# Side-chain swaps in a minibinder against a Bacteroidota response regulator

The target was a response regulator from Bacteroidota, or possibly one domain of it. Its site spanned helices, strands and loops, combining acidic, basic and nonpolar side chains.

Target sequence: MNYKRVLVIDDAKIDRYMAEKIMKKYDFTDTVVMVESAMDGLELLEACLENPGSLPELIFLDINMPQMSGFDFLDEYARFPEHIKKKCIIIMLSSSIHPEDKYRAMESPYVYKFLSKPLNADKLQEVSQII

Starting 94-residue binder: PEIERRIEVEEVTIDVTVDPKSERQARVFERRVRRVRRDLREIYAEYRRTGDRAALRAAVRDAVRRFVNTLLMVFGSKGFRVRARGLEIDIRVQ

All structures and changes in binding came from computation, not measurement. Each variant was built from, and compared with, the current lead, the best design up to that point.

## Arg35 to Tyr, Arg66 to Pro, Thr70 to Val

Binder Arg35 formed salt bridges with target Glu36 and Asp40, Arg66 paired with target Glu20, and Thr70 grazed target Val33 and Leu44. The predicted effect of these swaps was to weaken binding. Tyr35 retained both partners without charge pairing, while Pro66 met target Met34. Lost salt bridges and a proline within a helix probably contributed.

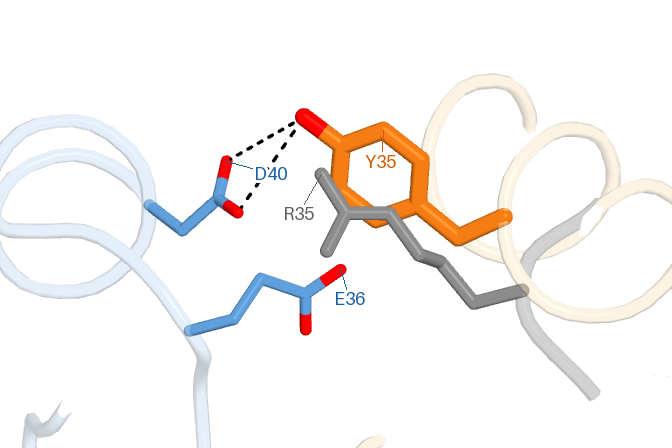
Arg35 to Tyr beside target Glu36 and Asp40, with the old side chain gray, the new orange and target residues blue. In every panel, a dashed line is a polar contact in that particular model; the discussion ignores those that don't recur across predictions.

## Glu10 to Asp, Thr70 to Ala, Met73 to Pro

Binder Glu10 had no stable partner and Thr70 only glancing ones. Met73 lay against target Arg5, Val33, Leu44, Cys48 and Pro56, with a backbone hydrogen bond to Ser54. Predicted binding trailed that of the current lead by far. No reliable pose emerged, although proline could plausibly have distorted the binder's second helix.

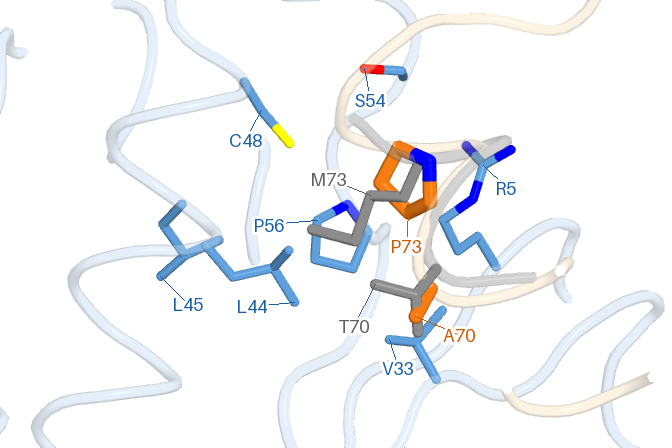
Met73 to Pro and Thr70 to Ala, overlaid on the earlier pose near target Val33 and Leu44.

## Val12 to Leu, Arg31 to Lys

Binder Val12 made no lasting target contact, whereas Arg31 paired with target Glu43. Modelled binding improved, and this variant became the current lead. Lys31 bridged both Asp40 and Glu43 of the target, a likely benefit, though an indirect contribution from Leu12 remained possible.

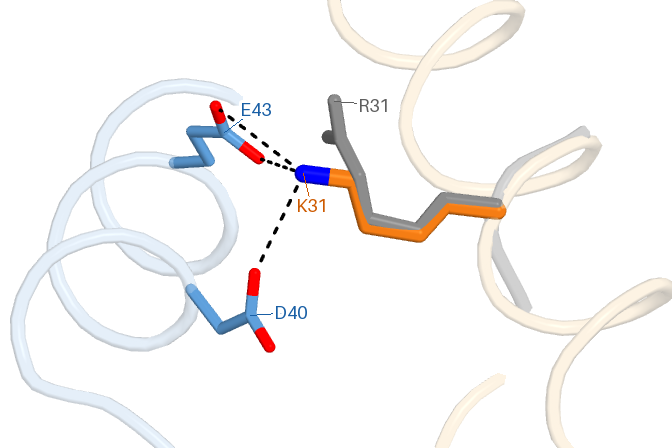
Arg31 to Lys beside target Asp40 and Glu43.

## Ser22 to Glu, Arg38 to Leu, Asn69 to Tyr

Binder Ser22 hydrogen-bonded to target Glu50, Arg38 lacked a steady partner, and Asn69 touched target Thr31 and bonded to the Val32 backbone. The variant was classed as sharply lowering predicted affinity. Both hydrogen bonds disappeared, and Glu22 brushed target Glu46. An acid near an acidic surface, or tyrosine's bulk, may have been costly.

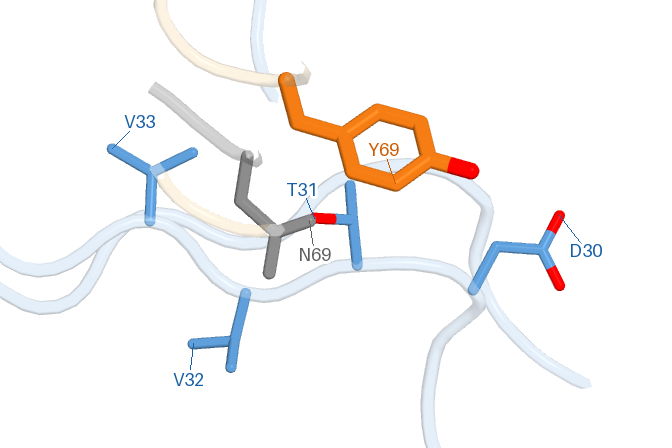
Asn69 to Tyr beside target Thr31 and Val32.

## Asn69 to Ser, Met73 to Val

Binder Asn69 engaged target Thr31 and Val32, while Met73 now rested on target Arg5, Val33 and Pro56. The computed verdict was that binding worsened. Ser69 only skimmed the target strand, and Val73 did not reach target Pro56, suggesting that the shorter side chains fitted less closely.

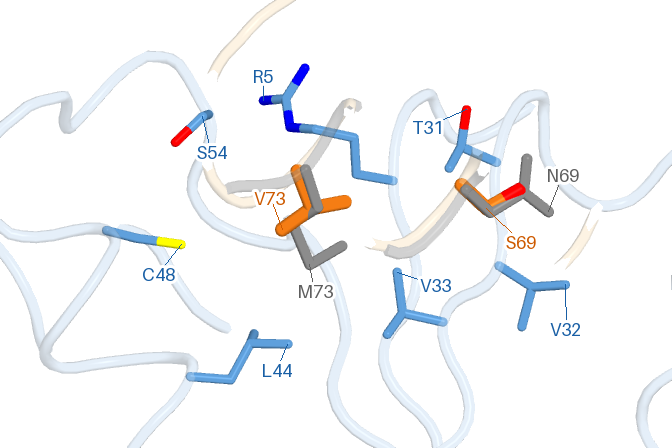
Met73 to Val and Asn69 to Ser near target Arg5, Thr31 and Val33.

## Ser22 to Arg, Gln25 to Tyr, Asn69 to His

Binder Ser22 bonded to target Glu50, and Gln25 and Asn69 to the backbones of target Ala47 and Val32, respectively. According to the prediction, this variant bound far worse than the current lead. Yet both backbone bonds survived and Arg22 gained a salt bridge to target Glu50. Binder Val74 left target Leu44, but the contacts offered no clear explanation.

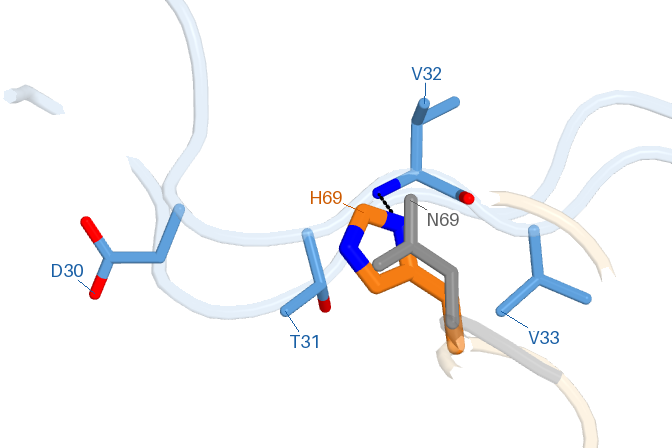
Asn69 to His beside target Thr31 and Val32.

## Met73 to Gln

Binder Met73 lay across target Arg5, Val33 and Pro56. What this swap did to predicted binding was weaken it greatly. The complex could not be modelled with confidence. Glutamine is close to methionine in length, so its polar amide probably suited this largely nonpolar patch poorly.

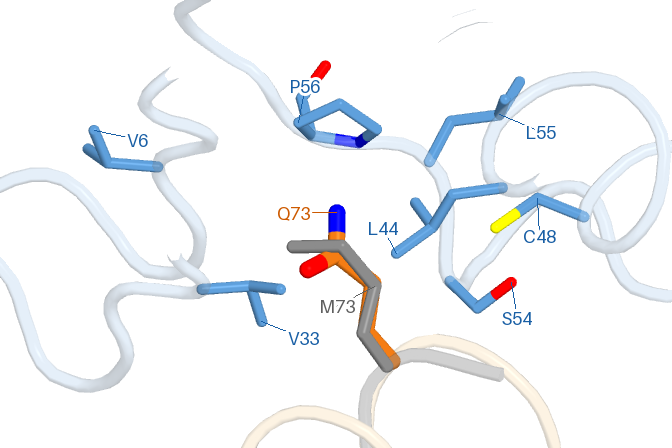
Met73 to Gln near target Val33, Leu44 and Pro56.

## Gln25 to Leu, Arg35 to Gln, Met73 to Leu

Binder Gln25 bonded to target Ala47, Arg35 paired with target Glu36 and Asp40, and Met73 covered the patch around target Val33. Modelled binding fell far behind that of the current lead. Leu25 lost the hydrogen bond, Gln35 lost the salt bridges, and Leu73 shifted from target Arg5 and Pro56 toward Leu44 and Cys48. Any of these could have mattered.

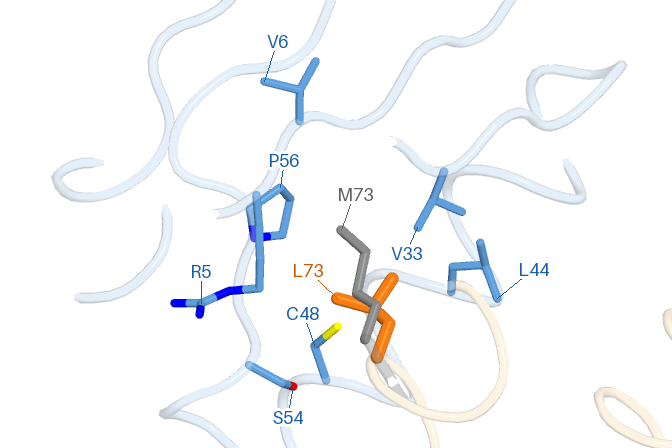
Met73 to Leu near target Val33, Leu44 and Cys48.

## Gln25 to Tyr

Binder Gln25 sat against target Ala47 and bonded to its backbone. Predicted binding under this swap was severely impaired, and no dependable pose was found. The ring may fit less readily than the slender amide, which could also help explain the earlier Tyr25 variant.

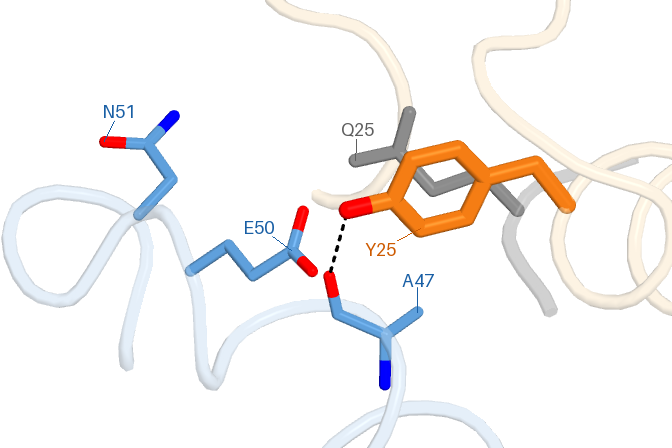
Gln25 to Tyr near target Ala47, Glu50 and Asn51.

## Glu42 to Arg, Arg66 to Glu, Val74 to Leu

Binder Glu42 and Arg66 paired with target Lys13 and Glu20, respectively, and Val74 touched target Leu44. The variant was predicted to roughly preserve affinity and was not adopted. Both salt bridges vanished, Leu74 kept its contact, and binder Arg35 gained a bond to the target Met34 backbone. Those bridges were perhaps dispensable, or their loss was offset.

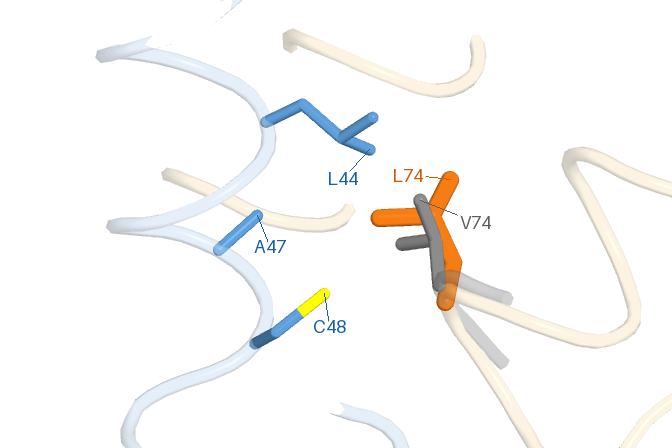
Val74 to Leu near target Leu44, Ala47 and Cys48.

## Asn69 to Asp

Binder Asn69 touched target Thr31 and bonded to the Val32 backbone. Computed binding held about steady, leaving the current lead unchanged. Asp69 kept the packing without the hydrogen bond, implying that the bond contributed little.

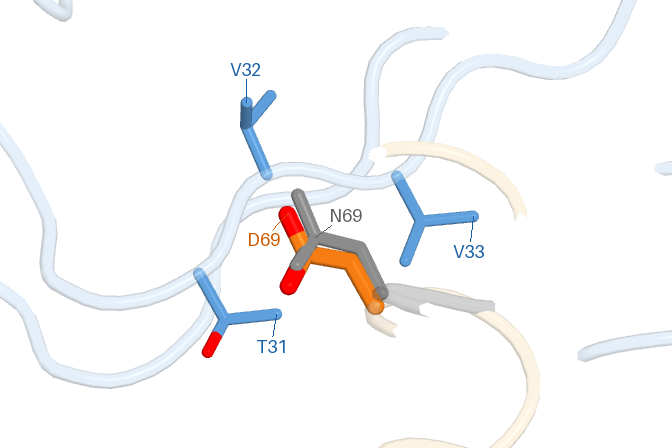
Asn69 to Asp beside target Thr31, Val32 and Val33.

## Lys31 to Leu

Binder Lys31 bridged target Asp40 and Glu43. The variant was predicted to bind far worse than the current lead. Its placement was uncertain, but removing the positive charge between these acids was the likely cause.

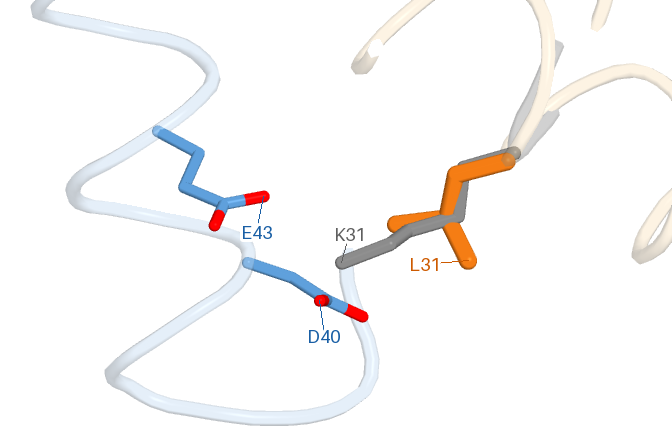
Lys31 to Leu beside target Asp40 and Glu43.

## Thr13 to Asp, Lys31 to Arg, Arg32 to Leu

Binder Thr13 had no stable partner, Lys31 bridged target Asp40 and Glu43, and Arg32 paired with target Glu36. Together the swaps strengthened predicted binding, and all were carried forward. Arg31 reached only target Glu43, and neither Asp13 nor Leu32 held a contact. Elsewhere, binder Arg66 settled against target Tyr17 and Met34, and Thr70 against target Leu44. Closer packing may have helped, but no single swap could be credited.

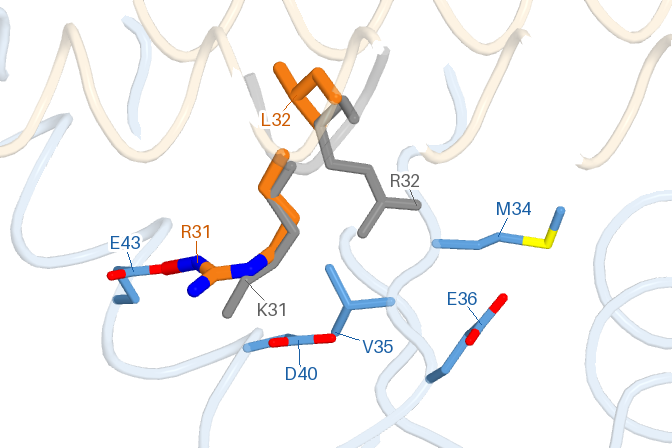
Lys31 to Arg and Arg32 to Leu near target Glu36, Asp40 and Glu43.

## Arg31 to Lys

Binder Arg31 paired with target Glu43 alone. The variant's modelled binding surpassed that of the current lead, which it replaced. Lys31 again bridged target Asp40 as well as Glu43. This isolated swap suggested that lysine's compact charged tip fitted between the acids better than arginine's broad one.

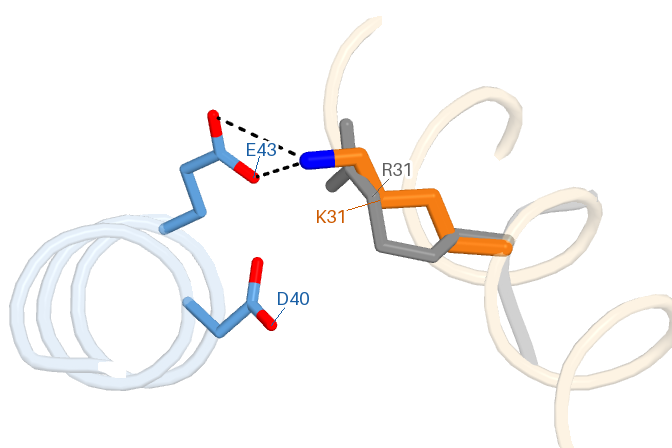
Arg31 to Lys near target Asp40 and Glu43.

## Lys21 to Arg, Gln25 to Met

Binder Lys21 leaned on target Glu50, and Gln25 bonded to the target Ala47 backbone. Predicted binding was impaired. Both replacements made only faint contact, and methionine cannot donate glutamine's hydrogen bond, so this edge of the interface probably loosened.

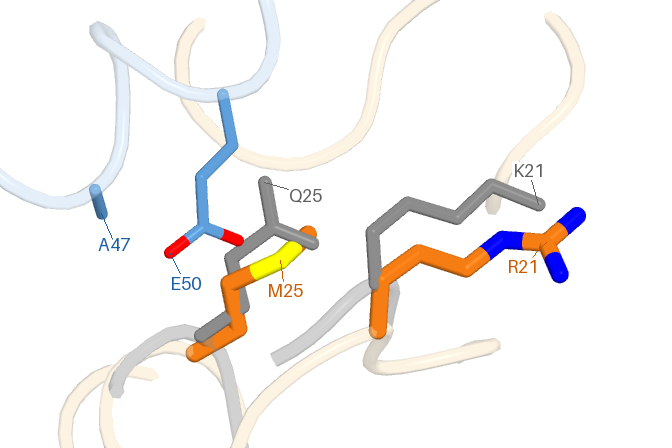
Gln25 to Met and Lys21 to Arg near target Ala47 and Glu50.

## Val74 to His

Binder Val74 rested against target Leu44. The prediction marked this variant as strongly affinity-lowering. No trustworthy pose resulted. Because leucine had been tolerated here alongside other swaps, histidine's polarity or shape seemed a likelier cause than added size alone.

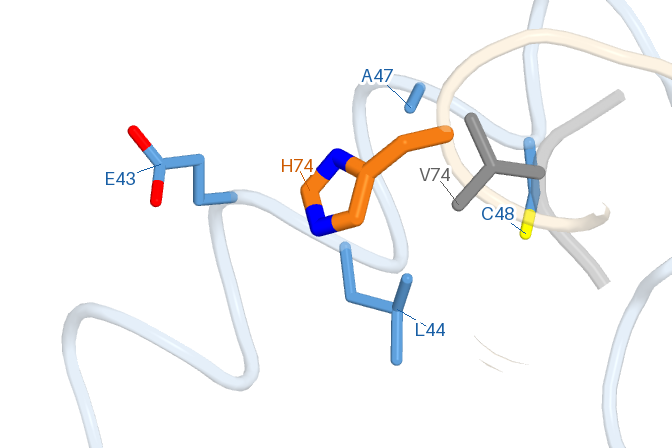
Val74 to His near target Leu44, Ala47 and Cys48.

## The resulting design and the target's preferences

The best design carried Val12 to Leu, Thr13 to Asp, Arg31 to Lys and Arg32 to Leu. It was predicted to bind far better than the starting design, with a confidently modelled interface.

Final sequence: PEIERRIEVEELDIDVTVDPKSERQARVFEKLVRRVRRDLREIYAEYRRTGDRAALRAAVRDAVRRFVNTLLMVFGSKGFRVRARGLEIDIRVQ

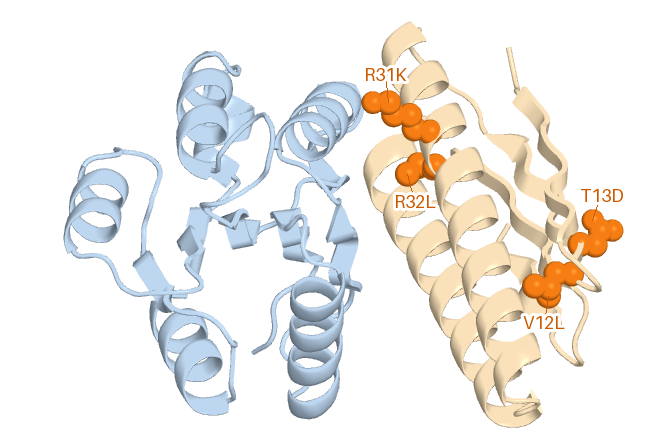
The final complex, with the target pale blue, the binder pale orange and side chains differing from the start as orange spheres.

The predictions favored a binder that met the target's acids with its first helix and a nonpolar patch with its second. On the first, position 31 needed a positive charge, preferably lysine, facing target Asp40 and Glu43, and position 25 favored glutamine against the target Ala47 backbone. Binder Arg35 seemed worth keeping opposite target Glu36, though it was never swapped alone.

On the second helix, position 73 favored flexible, nonpolar methionine across target Val33, Leu44 and Pro56, and position 74 an aliphatic side chain against target Leu44. The hydrogen bond from binder Asn69 appeared optional, as, less certainly, did the salt bridges from Glu42 and Arg66. The predictions argued against leucine at binder position 31, tyrosine at 25, polar replacements at 73 or 74 and, more tentatively, proline within the second helix.